# Minibinder mutations at the strands of a Microbacterium tail tube protein

A tryptophan on a β-strand is the most distinctive residue of this site on the target, a tail tube protein from Microbacterium. The starting design, a 67-residue minibinder, lays two helices and an N-terminal loop over the surrounding strands and loops. All structures and binding effects here are predicted by computation, not measured by experiment.

Target sequence: MADAPNVATYNKSGVIKIGADNFTKGVSSFALVPTTQTEQRVDIGGGVQSLVGDTTWMVQITFDQDWASVGSLSRKSIEWAGETKIIEFTPQTGAEVITVEVVFQPSQIGGASKQVNTATLNLGVNGQPDFSAGA

Starting binder sequence: SNGFFSGMTLDQQAEFLRQQLANTEQSLELARRAGGSEADIRTLEKLVRFYRRELAEVEAEKAAEQQ

Backbone model:
Amino acid sequence: MADAPNVATYNKSGVIKIGADNFTKGVSSFALVPTTQTEQRVDIGGGVQSLVGDTTWMVQITFDQDWASVGSLSRKSIEWAGETKIIEFTPQTGAEVITVEVVFQPSQIGGASKQVNTATLNLGVNGQPDFSAGA
Amino acid sequence: SNGFFSGMTLDQQAEFLRQQLANTEQSLELARRAGGSEADIRTLEKLVRFYRRELAEVEAEKAAEQQ
Repeated sequence: MADAPNVATYNKSGVIKIGADNFTKGVSSFALVPTTQTEQRVDIGGGVQSLVGDTTWMVQITFDQDWASVGSLSRKSIEWAGETKIIEFTPQTGAEVITVEVVFQPSQIGGASKQVNTATLNLGVNGQPDFSAGA
Repeated sequence: SNGFFSGMTLDQQAEFLRQQLANTEQSLELARRAGGSEADIRTLEKLVRFYRRELAEVEAEKAAEQQ
């Protein structure tokens, strides 16, 4: 099926799985967000040192809220709050698979009326993301 | 609609990826300059390469669309 030229909204054939479930529909973005922080210490002589702390990771998933369907990401985010889950993200067929372990938290509820309401899950990552070759 | 980036134009996808790349590059630069762990640096390098590849693909698609 050819896309219309003037409305070329390009949909990649990516997949996002969380646990055993496929959540690709309704997800508009997936990001790994690293943060590298520094610590400052003052030694006995009064000198200031800046030290790099570990890089921490967060997953951000933007998606359409669906509170009606059993098994939706919205409802699962409540069900899974505080639980550890494995996310597998494949940005397109044959690409590297990104695997991360996250701790779930509830998604936003609500938004502007008469619009598709989106939300963003911000999930802390245990350890580091893994990048597997697609082939 | 099905698939990732549903509802985003190519311009929006490129801007999203540029933001992710910039944040990742900042974290990598900080880790390198201040002596972060080798594991963190290697993982950040992989992510920079991943976002660069994704952005290059979107930019190529934008160029093809304009022909």

Binder helix 1 runs past target Pro34 and Thr36, while helix 2 covers the target's tryptophan, Trp57, and extends toward target Gln92. Each round mutates the best binder so far, called the parent.

## Round 1: Gln20→Phe

Gln20→Phe in helix 1 leaves predicted affinity about the same. The glutamine only grazes target Ala31, Leu32 and Val33, whereas the ring rests on Ala31 and Val33. Losses elsewhere, including the salt bridge from binder Arg53 to target Glu96, may offset that gain. The parent is kept.

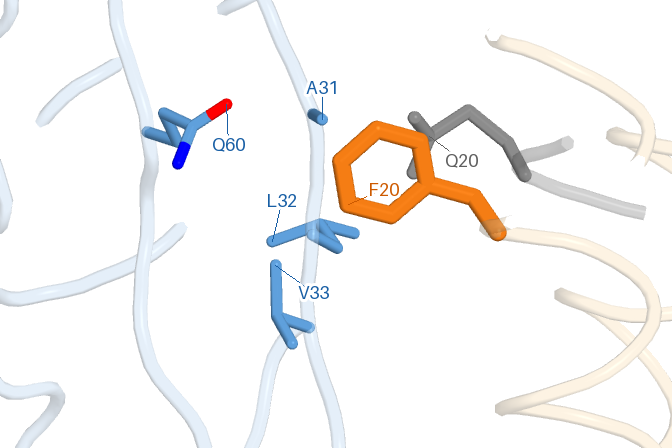
Gln20→Phe, with the old side chain in gray, the new one in orange and target Ala31, Leu32, Val33 and Gln60 in blue. Throughout, dashed lines are the polar contacts of just the one model drawn; the description keeps to bonds found in a majority of the models.

## Round 2: Ser6→Ala

The predicted effect of Ser6→Ala, in the N-terminal loop, is neutral. Serine brushes target Val27 and Ser28, and alanine brushes only Ser28, so the hydroxyl appears to contribute little. The mutation is not carried forward.

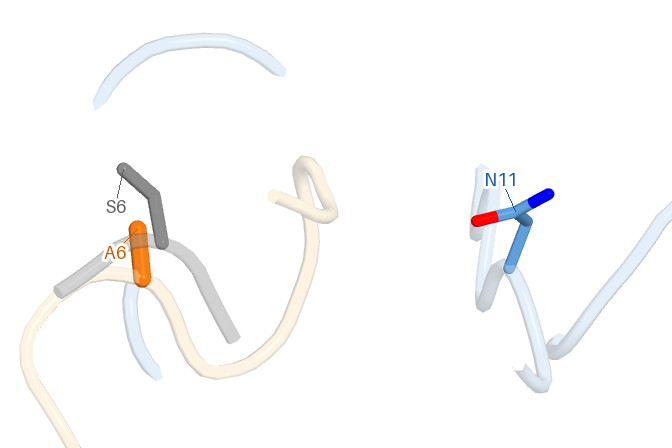
Ser6→Ala, shown with target Asn11.

## Round 3: Glu57→Lys

With Glu57→Lys in helix 2, predicted affinity is essentially unchanged. Reversing the charge removes a salt bridge to target Lys12 but preserves a hydrogen bond to target Gln92, and binder Phe50 loses contact with target Phe131. The salt bridge therefore seems dispensable. The parent stays.

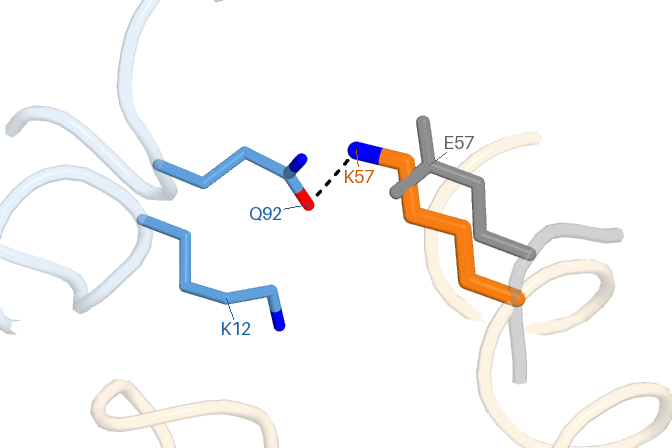
Glu57→Lys beside target Lys12 and Gln92.

## Round 4: Asn23→Leu

Asn23→Leu in helix 1 decreases predicted affinity and is dropped. Asparagine forms a hydrogen bond with the backbone of target Pro34, which a leucine side chain cannot do. That loss is a plausible cause, although the mutant cannot be placed reliably on the target.

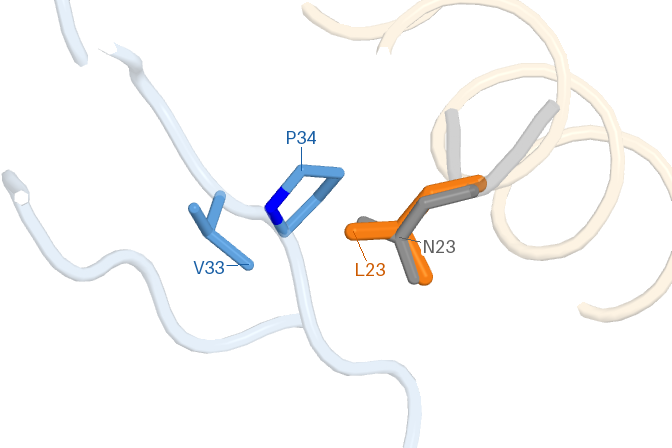
Asn23→Leu near target Val33 and Pro34.

## Round 5: Ser27→Thr and Thr43→Tyr

Together, Ser27→Thr in helix 1 and Thr43→Tyr in helix 2 have a strongly negative predicted effect. In the parent, Ser27 hydrogen-bonds to target Pro34 and Thr36, while Thr43 lies against target Trp57 and Pro129 and hydrogen-bonds to target Gln128. Either larger side chain might crowd the interface, but the mutant's binding position is uncertain and the effects cannot be separated. Neither is kept.

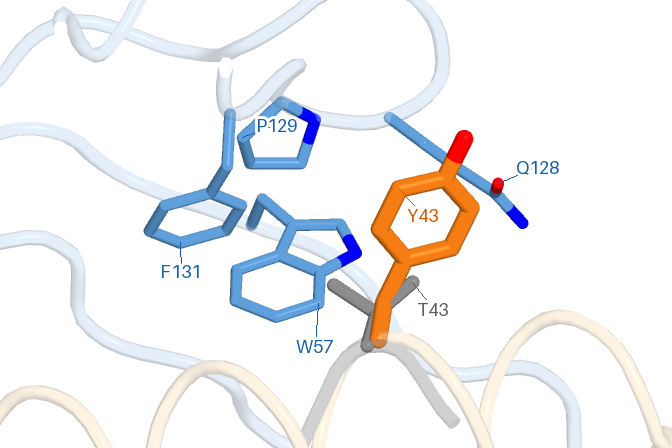
Thr43→Tyr with target Trp57, Gln128, Pro129 and Phe131.

## Round 6: Tyr51→Phe

Tyr51→Phe in helix 2 sharply decreases predicted affinity. The mutation removes only the hydroxyl that bonds to the backbone of target Leu32, yet no dependable model of the complex results. This suggests that the bond helps fix the helix on the strand. Tyrosine stays.

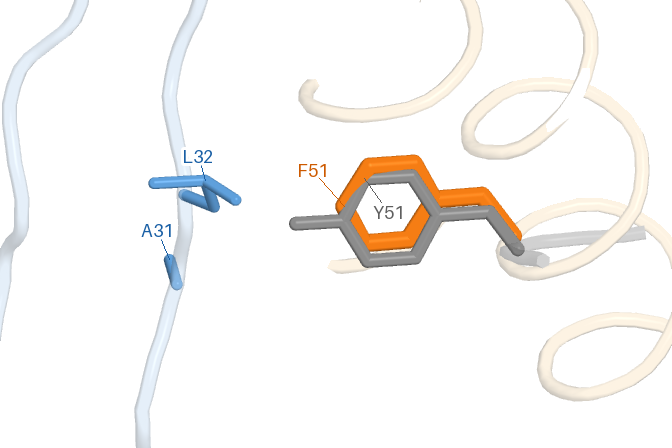
Tyr51→Phe beside target Ala31 and Leu32.

## Round 7: Gly36→Ala

For Gly36→Ala, in the loop between the helices, the predicted effect is negative. Contacts do not explain this, as the glycine has no stable target partner and the mutant's placement is unresolved. The turn may need backbone angles that glycine adopts more easily. The parent is retained.

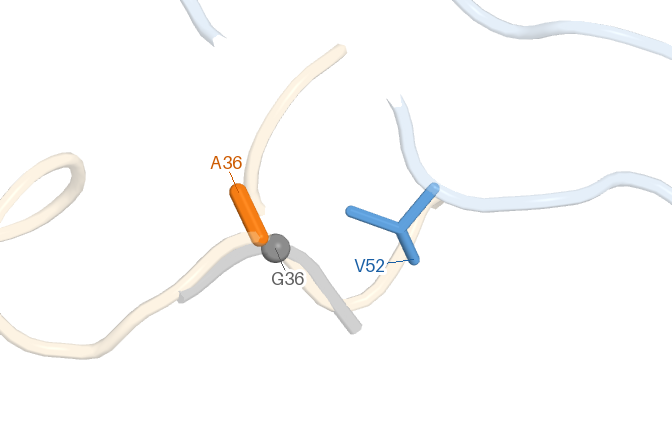
Gly36→Ala, shown with target Val52.

## Round 8: Phe5→Leu

Phe5→Leu in the N-terminal loop makes no appreciable difference to predicted affinity. The ring has only glancing contact with target Tyr10, Asn11, Val27 and Ser28, while leucine settles against target Ser29. Neither arrangement appears preferable in this parent, and phenylalanine remains.

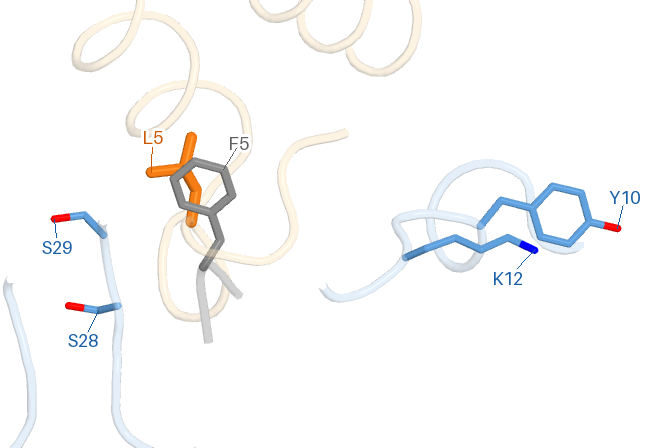
Phe5→Leu with target Tyr10, Lys12, Ser28 and Ser29.

## Round 9: Asp40→His

Asp40→His in helix 2 brings a large decrease in predicted affinity and is discarded. Although the aspartate sits near the similarly charged target Asp54, it hydrogen-bonds to the target's Thr55 backbone and to Gln128. A bulkier imidazole may be unable to reproduce those bonds, though the mutant complex is too uncertain to show this.

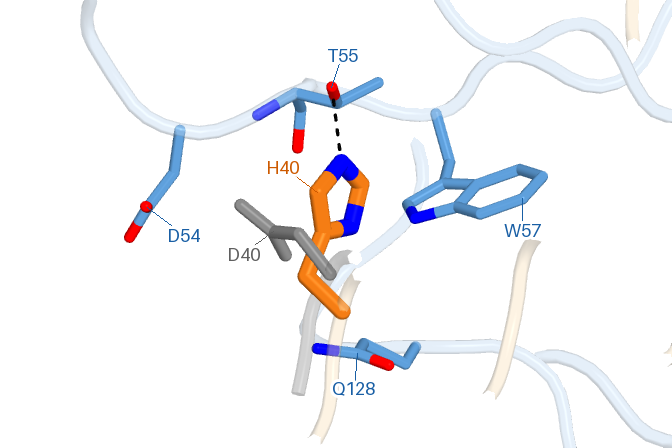
Asp40→His among target Asp54, Thr55, Trp57 and Gln128.

## Round 10: Glu57→Ala

Glu57→Ala in helix 2 greatly increases predicted affinity, and the mutant becomes the parent. Alanine gives up the bonds to target Lys12 and Gln92 and meets target Tyr10 instead. The binder shifts: its Arg49 gains a salt bridge to target Glu96, its Phe50 reaches target Phe89, and its Arg53 contacts target Ala95. Since lysine here is neutral, the benefit probably comes from a short side chain allowing the helix to reseat, rather than from losing the negative charge.

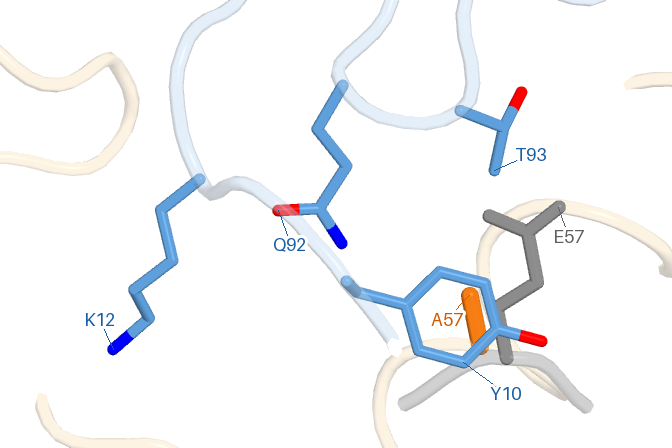
Glu57→Ala with target Tyr10, Lys12, Gln92 and Thr93.

## Round 11: Phe4→Tyr

Phe4→Tyr in the N-terminal loop has a negative predicted effect. Phenylalanine nestles among target Val27, Ser29, Phe30 and Phe89; tyrosine keeps only Phe30 and Phe89, and binder Arg53 leaves target Ala95. The added hydroxyl may fit poorly in this largely nonpolar patch. The parent stands.

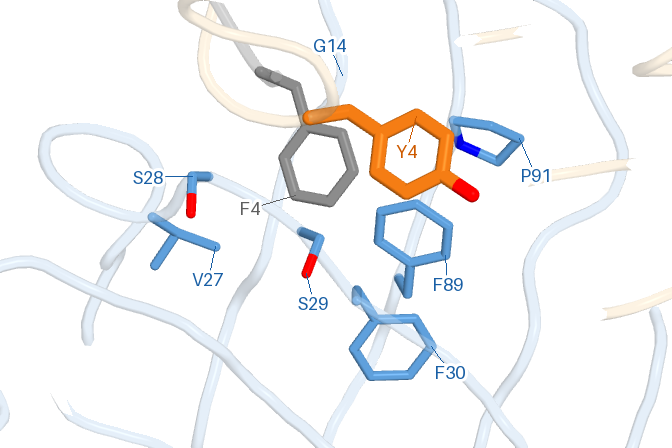
Phe4→Tyr amid target residues including Val27, Ser29, Phe30 and Phe89.

## Round 12: Leu30→Ala

With Leu30→Ala in helix 1, predicted affinity increases, and the mutation is carried forward. Both side chains rest on target Thr36, and the only other change is that binder Phe16 loses contact with target Ala31. The contacts do not account for the gain, though a small, helix-favoring residue seems sufficient here.

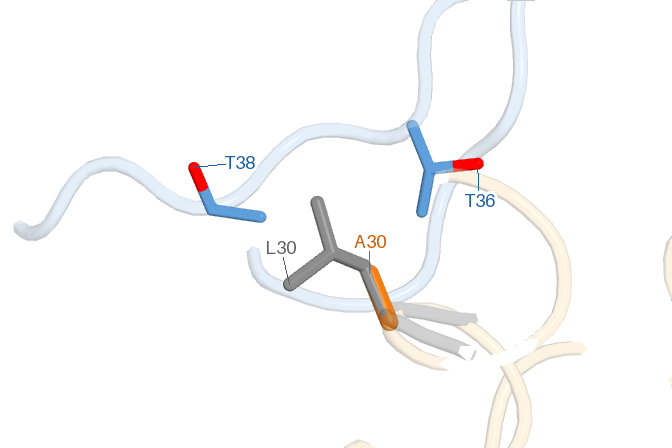
Leu30→Ala beside target Thr36 and Thr38.

## Round 13: Gly3→Met and Phe4→Leu

The loop mutations Gly3→Met and Phe4→Leu jointly leave predicted affinity about level. Leucine preserves the contact with target Phe89, while methionine skims target Ser13 and Val27 where glycine skims Lys12 and Ser13. Binder Asn2 gains contact with target Gln92. The mutations could each be neutral or could cancel, and the pair is not adopted.

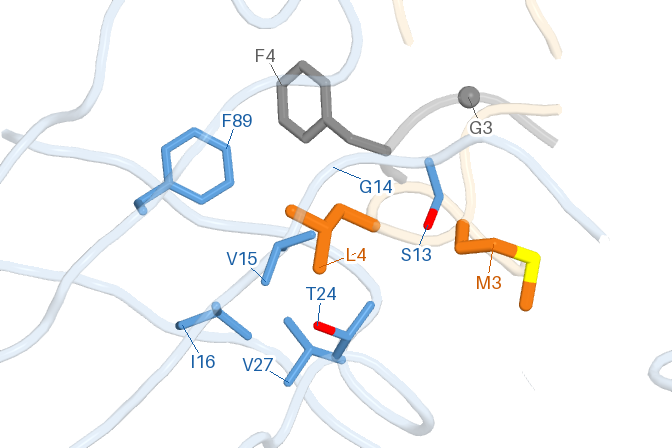
Gly3→Met and Phe4→Leu with target residues including Ser13, Val27 and Phe89.

## Round 14: Gly7→Asp

The predicted effect of Gly7→Asp, in the N-terminal loop, is strongly negative. Glycine has no lasting target contact, and aspartate hardly reaches target Ser28. Farther away, binder Glu54 separates from target Thr93 and binder Arg53 from target Ala95. An altered loop conformation may disturb the wider interface. Glycine is kept.

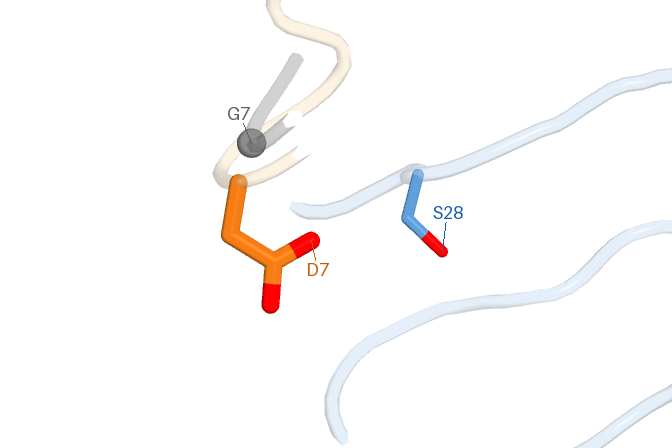
Gly7→Asp near target Ser28.

## Round 15: Asp40→Gln

Asp40→Gln in helix 2 greatly decreases predicted affinity and is set aside. Glutamine still hydrogen-bonds to target Thr55, but the bonds to that residue's backbone and to target Gln128 disappear. The binder shifts, breaking its Arg49 salt bridge to target Glu96 and its Glu54 hydrogen bond to target Thr93. Taken with the histidine result, this suggests that aspartate's short reach and bonding geometry outweigh any repulsion from target Asp54.

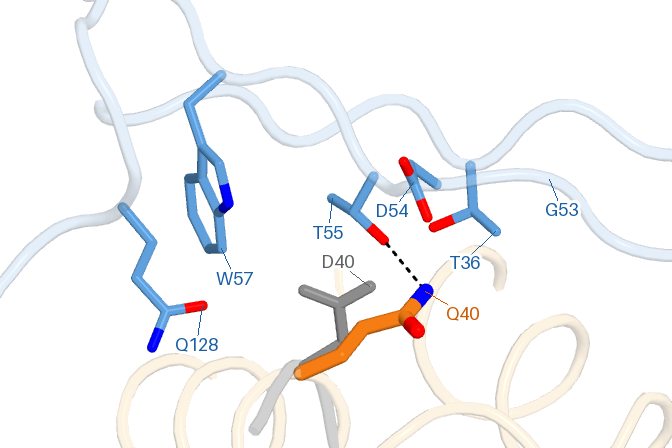
Asp40→Gln with target residues including Asp54, Thr55, Trp57 and Gln128.

## Round 16: Glu54→Met

Glu54→Met in helix 2 has a neutral predicted effect. Methionine stays against target Pro91 but exchanges the packing and hydrogen bond at target Thr93 for contact with target Tyr10, which binder Phe5 and Leu17 also now reach. The new nonpolar contacts may roughly repay the lost bond. The parent is unchanged.

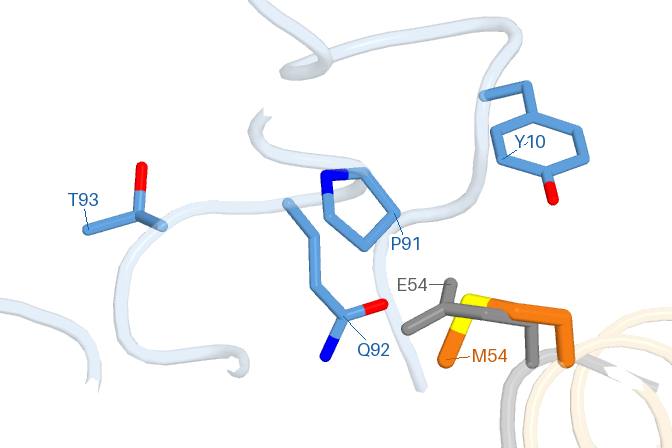
Glu54→Met with target Tyr10, Pro91, Gln92 and Thr93.

## Round 17: Ala30→His and Glu54→Gly

When Ala30→His in helix 1 is combined with Glu54→Gly in helix 2, predicted affinity decreases steeply. Histidine reaches target Val52 as well as Thr36, but binder Asn23 and Ser27 lose hydrogen bonds to target Pro34 and Thr36, respectively. Glycine gives up target Pro91 and Thr93. Histidine may displace helix 1, and glycine may destabilize helix 2, but their shares are unknown. Both are dropped.

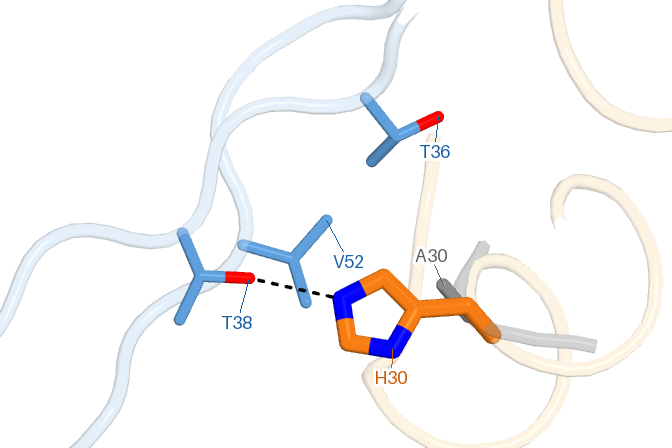
Ala30→His beside target Thr36, Thr38 and Val52.

## Round 18: Leu44→Phe

For Leu44→Phe in helix 2, the predicted effect is large and negative. Leucine fits between target Pro34, Thr55 and Trp57, a space that may be too tight for a rigid ring. No trustworthy bound structure emerges for the mutant, and leucine is retained.

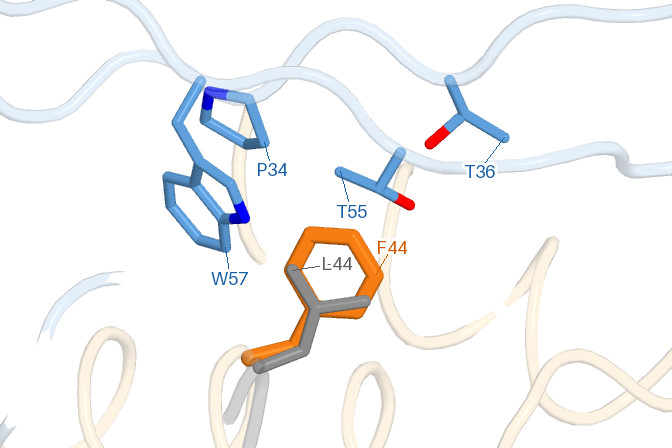
Leu44→Phe among target Pro34, Thr36, Thr55 and Trp57.

## Round 19: Gly3→Met and Thr43→Asn

Gly3→Met in the N-terminal loop and Thr43→Asn in helix 2 together increase predicted affinity, giving a new parent. Where glycine only brushes target Lys12 and Ser13, methionine lies against target Phe89. Asparagine preserves threonine's contacts with target Trp57, Pro129 and Gln128, while binder Leu47 loses target Trp57 and binder Phe50 loses target Phe131. The methionine's hydrophobic contact may help, but neither mutation is tested alone, so the gain belongs to the pair.

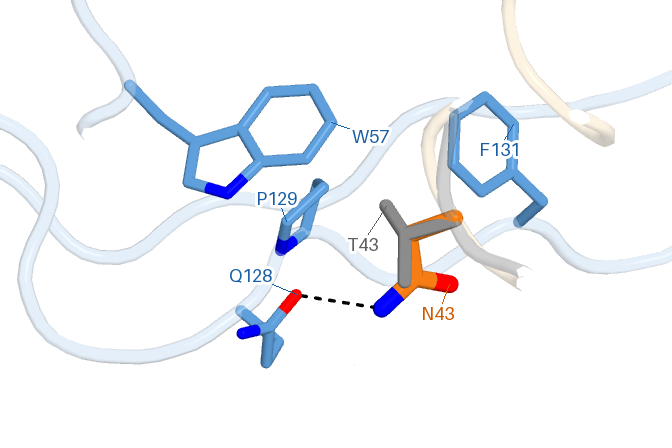
Thr43→Asn with target Trp57, Gln128, Pro129 and Phe131.

## The final design and the target's preferences

The best design comes from round 19 and carries Gly3→Met, Leu30→Ala, Thr43→Asn and Glu57→Ala. Its predicted affinity is far higher than at the start, and its interface is modelled with confidence.

Final binder sequence: SNMFFSGMTLDQQAEFLRQQLANTEQSLEAARRAGGSEADIRNLEKLVRFYRRELAAVEAEKAAEQQ

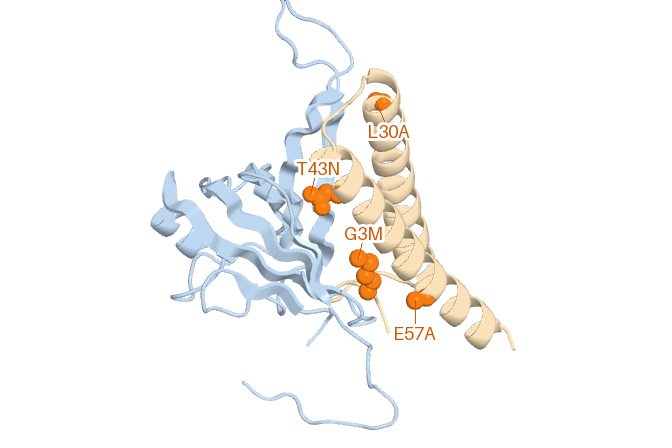
The final complex, with the target in pale blue, the binder in pale orange and side chains that differ from the start as orange spheres.

The predictions favor a binder whose polar side chains hydrogen-bond to the target's strand backbone: Asn23 and Ser27 to target Pro34, Asp40 to target Thr55, and Tyr51 to target Leu32. Beside target Trp57, they favor leucine at binder position 44 and accommodate a compact polar residue at 43. Hydrophobic binder residues Met3, Phe4, Phe5 and Phe50 cover the patch around target Phe89, and alanine is the preferred residue tried at binder positions 30 and 57.

The same predictions argue against removing those backbone-binding groups, enlarging binder Asp40 or Leu44, adding a hydroxyl to binder Phe4, or replacing binder Gly7 and Gly36, even though these glycines make no steady target contact. Extra contacts alone do not reliably raise predicted affinity; the modelled site favors well-placed hydrogen bonds and side chains sized to the available space.